# Fitting an antibody to the B5 domain of phenylalanine–tRNA ligase

Our surface is a patch of helices and loops where tyrosines lie among charged side chains. It belongs to the B5 domain of the phenylalanine–tRNA ligase beta subunit from *Leptospira biflexa* serovar Patoc, and an antibody Fv covers it.

Target: SKTVTIETNLSFLRHKLGKKISLHEVTDILQRLGFEVTTKDESLSVLVPKYRQNYDVTIPEDLVEEIGRTIGYASIRT

Starting antibody: VH: QVQLVQSGAEVKKPGASVKVSCKAFGYTFTNYYMHWVRQAPGQGLEWVGWILPYRGRTRYAQKFQGRVTMTRDTSISTAYMELSRLRSDDTAVYYCARIPSLAEPYFDSWGQGTMVTVSS VL: DIQMTQSPSSVSASVGDRVTIACQASQYVDKHLNWYQQRPGKAPQLLIYKASSLHSGVPSRFSGSGSGTDFTLTINSLQPEDFATYYCQQAYDIPLTFGGGTKLEIK

Backbone model:
Amino acid sequence: SKTVTIETNLSFLRHKLGKKISLHEVTDILQRLGFEVTTKDESLSVLVPKYRQNYDVTIPEDLVEEIGRTIGYASIRT
Amino acid sequence: QVQLVQSGAEVKKPGASVKVSCKAFGYTFTNYYMHWVRQAPGQGLEWVGWILPYRGRTRYAQKFQGRVTMTRDTSISTAYMELSRLRSDDTAVYYCARIPSLAEPYFDSWGQGTMVTVSS
Amino acid sequence: DIQMTQSPSSVSASVGDRVTIACQASQYVDKHLNWYQQRPGKAPQLLIYKASSLHSGVPSRFSGSGSGTDFTLTINSLQPEDFATYYCQQAYDIPLTFGGGTKLEIK
């Protein structure tokens, strides 16, 4: 029992990923990865369920890794 | 076809270290968590930890913290588990196992297992 | 840690029988419960994930049910190749933990 919520925004995620990913795309990916996402404008509040906290997903940079591995790091690795 | 191929059996003395390898085939190695699970002879299964190969993040069961190190070499799609200060109760078959889901931890692919025997 | 208790520890049954294996978690695990089959000398193989989802290639005679703390694996119309040990595994909290196993013997 613990609520872990990661606060971030689309600008940060785009910058770290090096991609112009849409808010809908980010939200869809995160939901498929087991997160609950609430958005306001381009800010995101991401609720992390217990079993995702066990994979050390607790800060915005962790979300970047999760998104990146979903879209295939091939487009980022250069 | 996903395949995980592990290194061969090891015989070690107490106090030594062992490093087991797990080579992955048939999927994008960096994108999926790799777990290690062991099984002592005649016993059940015990989770050791995971590594996410892209950046090498790891998490270990508390029981192994300080004695286990998980690493990988992404250029050859291989994960490693090293266990130090071996004791006789570390004698077990060590498996690598992959989760196919990006999120849900269930193991659809397992290596064939590596027997590590610790005896004086 | 979440303890997983399986029952029975062993069962003898005949080809064609229906076999049910129970798994109880010491704490709530929602539906984060998986089932594996292990034949002697082999690695475990996934049967059921998320309590009730049948893994690809697994015969439909296998099914899983439950949520929370009480879970069941059922094998309908037991076949000779089903002789193996079965393990449940919770995936809710670290350390991931397995039940003690149920050895299924064919009469």

Numbering is sequential along each chain. Antibody residues are marked heavy or light; all others are the target's. Every structure and outcome here is computed, and none has been measured. Each variant is compared with its parent, the best design so far.

## 1. Heavy Y33F

Heavy Tyr33 rests against Tyr55 and Arg69 and hydrogen-bonds to Glu66. Could Y33F weaken the interaction?

Unlikely; predicted binding stays similar. Phenylalanine lacks the hydroxyl, so that bond may be dispensable, but the pose is too uncertain to tell.

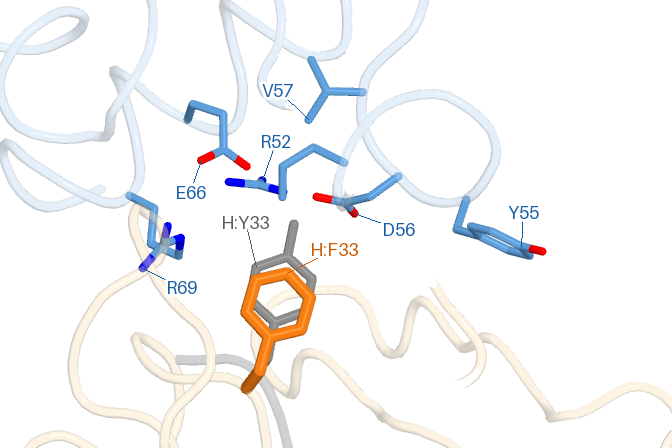
Heavy Y33F, old side chain gray and new orange, with target residues including Tyr55, Glu66 and Arg69 in blue. In every panel, a dashed line is a polar contact in that particular model; the text goes by what most predictions agree on, which may be fewer bonds.

## 2. Heavy L102P, light H32F

Heavy Leu102 touches Leu33 and Arg69, while light His32 meets Tyr51. Can a variant with heavy L102P and light H32F out-bind the parent?

Yes, by a wide predicted margin, and it becomes the parent. Heavy Pro102 settles against Arg52 and Tyr55, light Phe32 keeps Tyr51, and heavy Ile99 gains Tyr55. Proline may shape the loop favorably, though this pair cannot separate the two mutations.

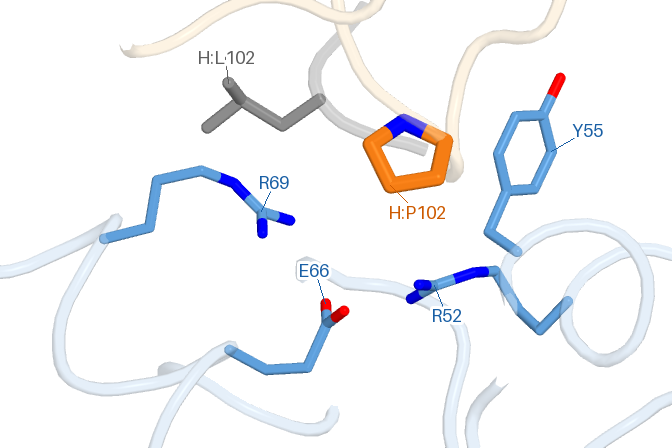
Heavy L102P near Arg52 and Tyr55, with the old binder laid onto the new pose.

## 3. Heavy N31S, light A91V

Heavy Asn31 contacts Arg69, and light Ala91 grazes Tyr51 and Asn54. Weaker or stronger: the antibody with heavy N31S and light A91V?

Neither, in the prediction, so the parent stays. Heavy Ser31 hydrogen-bonds to Arg69, and light Val91's backbone to Asn54. Such bonds may only replace those made with water.

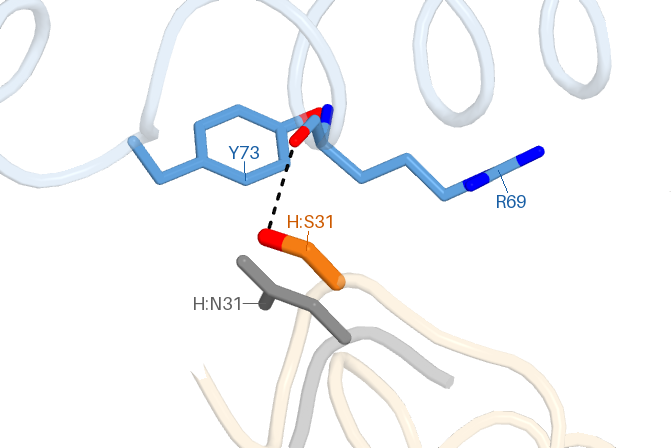
Heavy N31S beside Arg69 and Tyr73.

## 4. Heavy N31S and R57K, light L96Y

Heavy Asn31 touches Arg69, heavy Arg57 pairs with Glu65 near the like-charged Arg69, and light Leu96 brushes Asn54. How do heavy N31S, heavy R57K and light L96Y affect the bound state?

It is predicted to be greatly destabilised. Heavy Ser31 bonds to Arg69, heavy Lys57 pairs with Asp62 and Glu65, and light Tyr96 meets Tyr55. However, heavy Arg59 loses its Asp56 salt bridge, heavy Trp50 its Asn54 bond, and heavy Ile99 its Tyr55 contact. These losses may outweigh the gains.

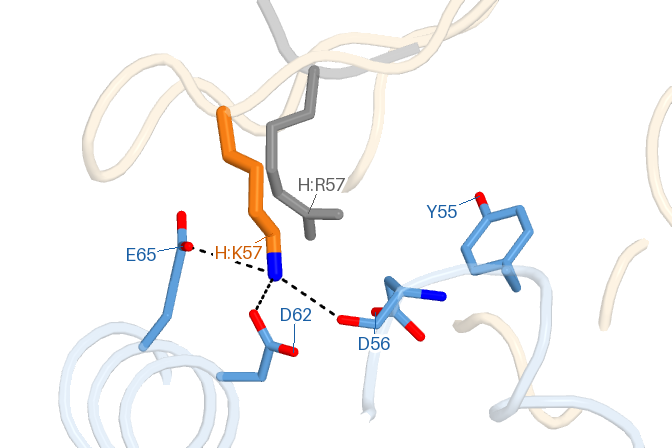
Heavy R57K among Asp56, Asp62 and Glu65.

## 5. Heavy H35V

Heavy His35 both presses against Tyr55 and hydrogen-bonds to it. Could H35V weaken the interaction?

Yes, the predicted loss is large. No reliable pose emerges, but valine's short, nonpolar side chain cannot supply that hydrogen bond, a plausible cause.

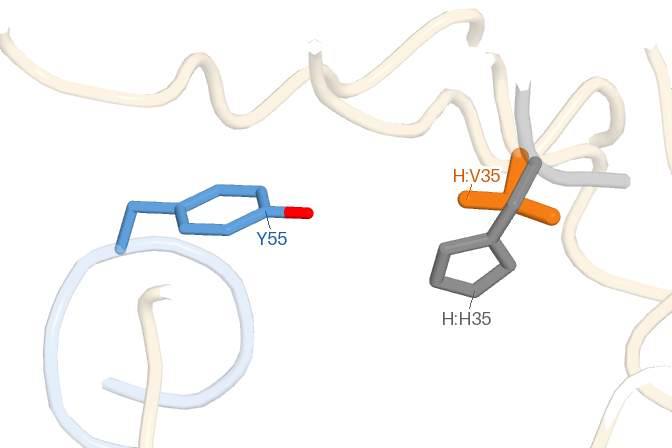
Heavy H35V next to Tyr55.

## 6. Heavy P102L

Heavy Pro102 lies against Arg52 and Tyr55. Can the P102L variant, restoring leucine, out-bind the parent?

No, it is predicted to fall far short. Leucine only skims Arg32, Leu33 and Arg69, the pose shifts, and heavy Tyr33 and heavy His35 lose Tyr55. Since light Phe32 remains, proline matters in this parent, perhaps by keeping Tyr55 enclosed.

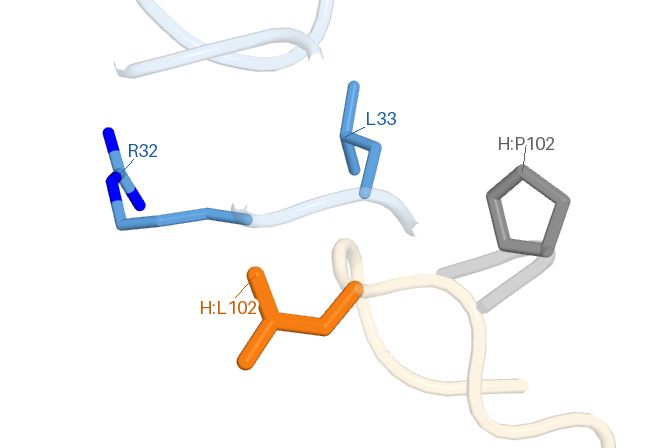
Heavy P102L near Arg32 and Leu33, with the old binder superimposed on the new pose.

## 7. Heavy H35L, R57Y and P102V

Heavy His35 and heavy Pro102 both hold Tyr55, while heavy Arg57 pairs with Glu65. Weaker or stronger with H35L, R57Y and P102V?

Much weaker, by prediction, and without a dependable pose. Removing a hydrogen-bonding ring, a positive charge and a loop constraint together leaves no single culprit.

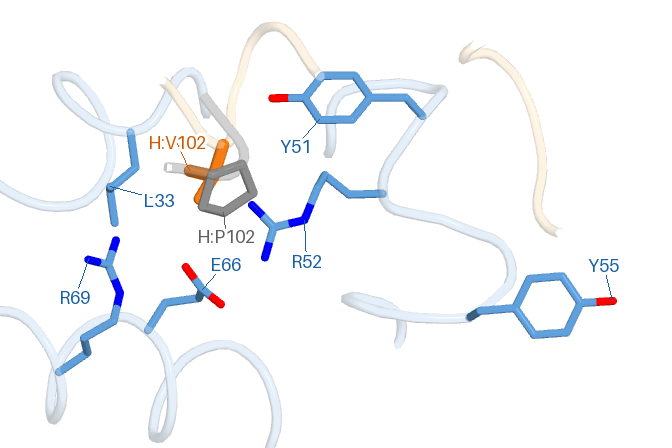
Heavy P102V amid Arg52, Tyr55 and Arg69.

## 8. Heavy N31D

Heavy Asn31 leans on Arg69. What does N31D do to the bound state?

It stabilises the modelled complex, giving us a new parent. Heavy Asp31 contacts Tyr73, and heavy Pro102 gains Arg69. A negative charge may suit the neighborhood of Arg69, although no salt bridge appears.

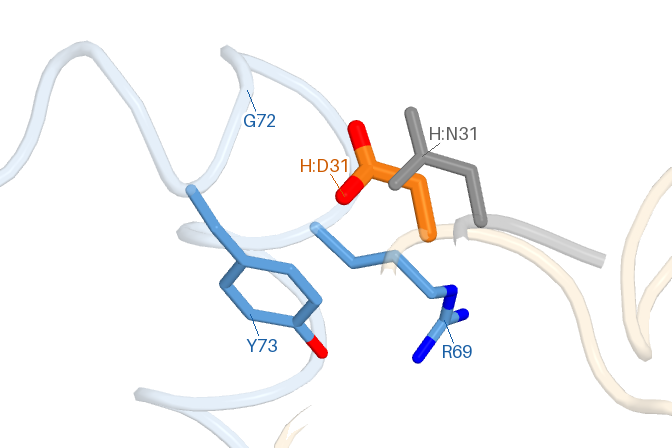
Heavy N31D with Arg69, Gly72 and Tyr73.

## 9. Heavy R59D, light L96S

Heavy Arg59 forms a salt bridge with Asp56, and light Leu96 just reaches Asn54. Could heavy R59D with light L96S weaken the interaction?

Yes, predicted binding drops sharply. Heavy Asp59 sits near Asp56, and light Ser96 finds no lasting contact. Turning attraction into repulsion is the likely problem, though the serine may contribute.

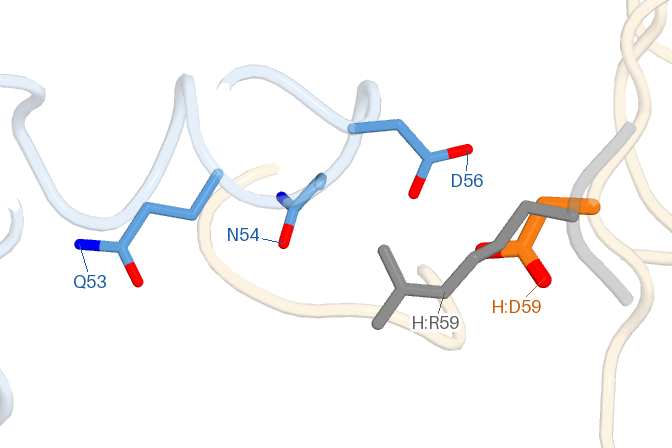
Heavy R59D near Asn54 and Asp56.

## 10. Heavy R57K, light A91V and L96Y

Heavy Arg57 pairs with Glu65; light Ala91 and light Leu96 both graze Asn54. Can heavy R57K with light A91V and L96Y beat the parent?

Yes, it is expected to bind better, and all three mutations carry forward. Heavy Lys57 keeps the salt bridge, light Val91 remains peripheral, and light Tyr96 adds packing and a hydrogen bond to Tyr55. That tyrosine is a tempting explanation, but variant 4 also contained it, so the combination seems to matter.

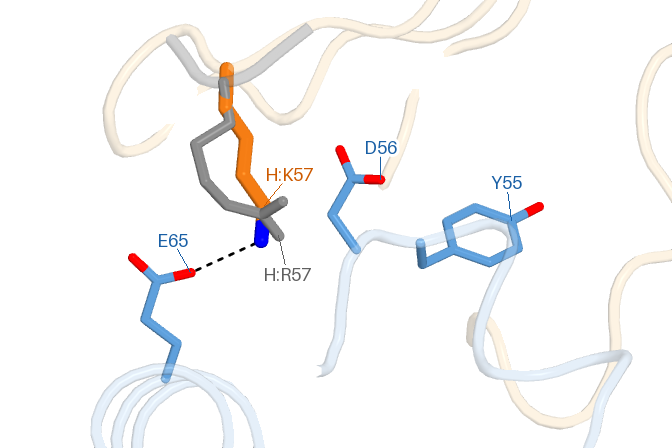
Heavy R57K with Tyr55, Asp56 and Glu65.

## 11. Heavy D31G and P102L

Heavy Asp31 touches Tyr73, and heavy Pro102 meets Arg52, Tyr55 and Arg69. Weaker or stronger with D31G and P102L?

Neither; predicted binding holds, and the parent stays. Heavy Gly31's backbone bonds to Arg69, while heavy Leu102 makes only glancing contacts. A bond from heavy Tyr33 to Glu66 may help compensate.

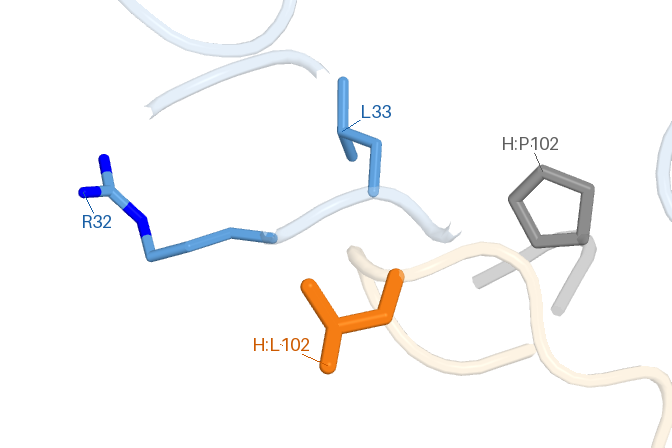
Heavy P102L beside Arg32 and Leu33, with the old binder overlaid on the new pose.

## 12. Heavy D31S and P102L, light V91A

Take those same heavy contacts, plus light Val91 brushing Tyr51 and Asn54. How do heavy D31S, heavy P102L and light V91A affect the bound state?

Its computed stability hardly changes, so we keep the parent. Heavy Ser31 bonds to Arg69, and heavy Leu102 reaches Leu33, Tyr73 and Ile76, perhaps offsetting contacts lost elsewhere. Only that leucine separates this sequence from variant 4, so proline is not always preferred.

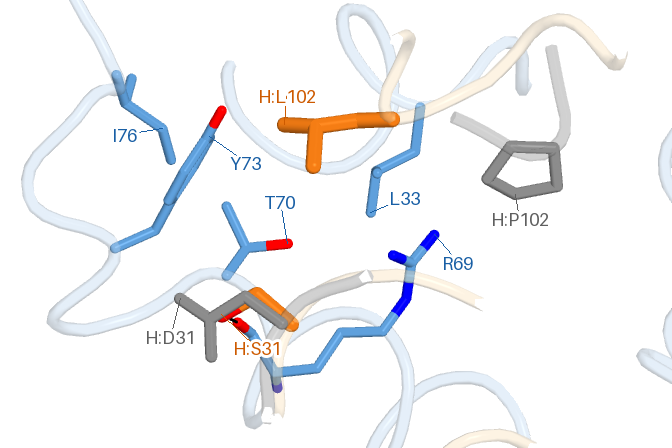
Heavy P102L and D31S near Leu33, Arg69 and Tyr73, with the old binder laid onto the new pose.

## 13. Heavy D31R, light V91D

Heavy Asp31 rests on Tyr73, and light Val91 skims Tyr51 and Asn54. Could heavy D31R with light V91D weaken the interaction?

Yes, it is predicted to. Heavy Arg31 lies against Arg69 and bonds to it through the backbone, while light Asp91 scarcely reaches the target. Adjacent positive charges or a poorly solvated carboxylate could be responsible.

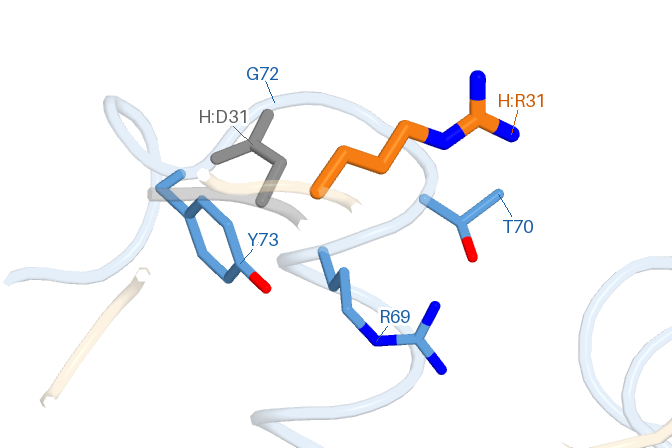
Heavy D31R beside Arg69 and Tyr73.

## 14. Heavy A103L, light I94G

Heavy Ala103 contacts Leu33; light Ile94 holds Asn54 through packing and a backbone hydrogen bond. Can heavy A103L with light I94G out-bind the parent?

No, the prediction is far worse, with no trustworthy pose. Leucine might crowd Leu33, or glycine might sacrifice packing and loosen its loop.

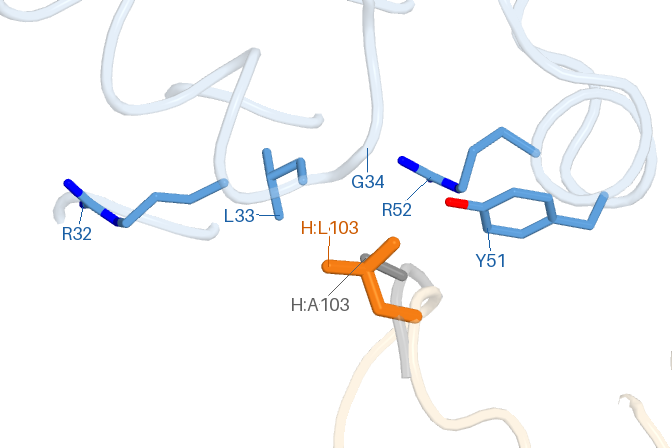
Heavy A103L near Leu33, Tyr51 and Arg52.

## 15. Heavy P102Y

Heavy Pro102 nestles against Arg52, Tyr55 and Arg69. Weaker or stronger with P102Y?

Neither; the predicted tie leaves the parent in place. Heavy Tyr102 takes over Leu33 from heavy Ala103, and new hydrogen bonds elsewhere, to Glu66 and Arg69, may balance the lost packing.

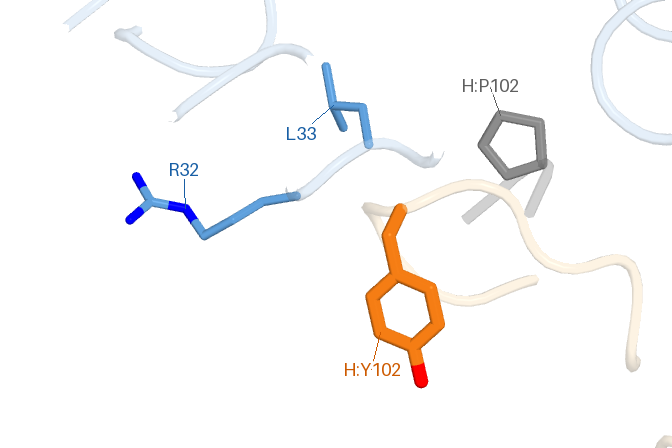
Heavy P102Y by Arg32 and Leu33, with the old binder superimposed on the new pose.

## What does this target want?

Variant 10 is the best overall, predicted to bind far better than the start, with a confidently modelled interface. It carries heavy N31D, R57K and L102P, and light H32F, A91V and L96Y.

Final antibody: VH: QVQLVQSGAEVKKPGASVKVSCKAFGYTFTDYYMHWVRQAPGQGLEWVGWILPYRGKTRYAQKFQGRVTMTRDTSISTAYMELSRLRSDDTAVYYCARIPSPAEPYFDSWGQGTMVTVSS VL: DIQMTQSPSSVSASVGDRVTIACQASQYVDKFLNWYQQRPGKAPQLLIYKASSLHSGVPSRFSGSGSGTDFTLTINSLQPEDFATYYCQQVYDIPYTFGGGTKLEIK

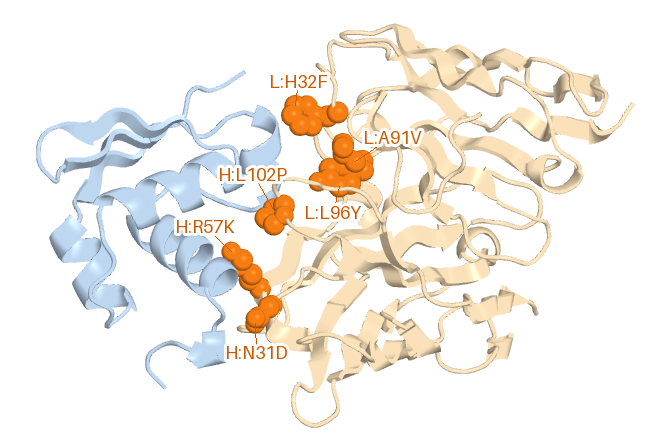
The final complex, target pale blue and antibody pale orange, with side chains that differ from the start as orange spheres.

The predictions favor enclosing Tyr55. Heavy His35 and light Tyr96 offer rings that hydrogen-bond, while heavy Tyr33, Trp50, Ile99 and Pro102 supply packing. Proline matters greatly at heavy 102 in an earlier parent, although later variants accommodate leucine or tyrosine.

Around this center, they favor complementary charges: heavy Arg59 for Asp56, heavy Lys57 for Glu65, and light Asp93 for Lys50. Aspartate is preferred to asparagine at heavy 31, by Tyr73, and aromatic light Phe32 covers Tyr51.

They argue against valine at heavy 35. On evidence from combined mutations only, they also discourage an acid at heavy 59, heavy Arg31 with light Asp91, and enlarging heavy Ala103 while stripping light Ile94 of its side chain.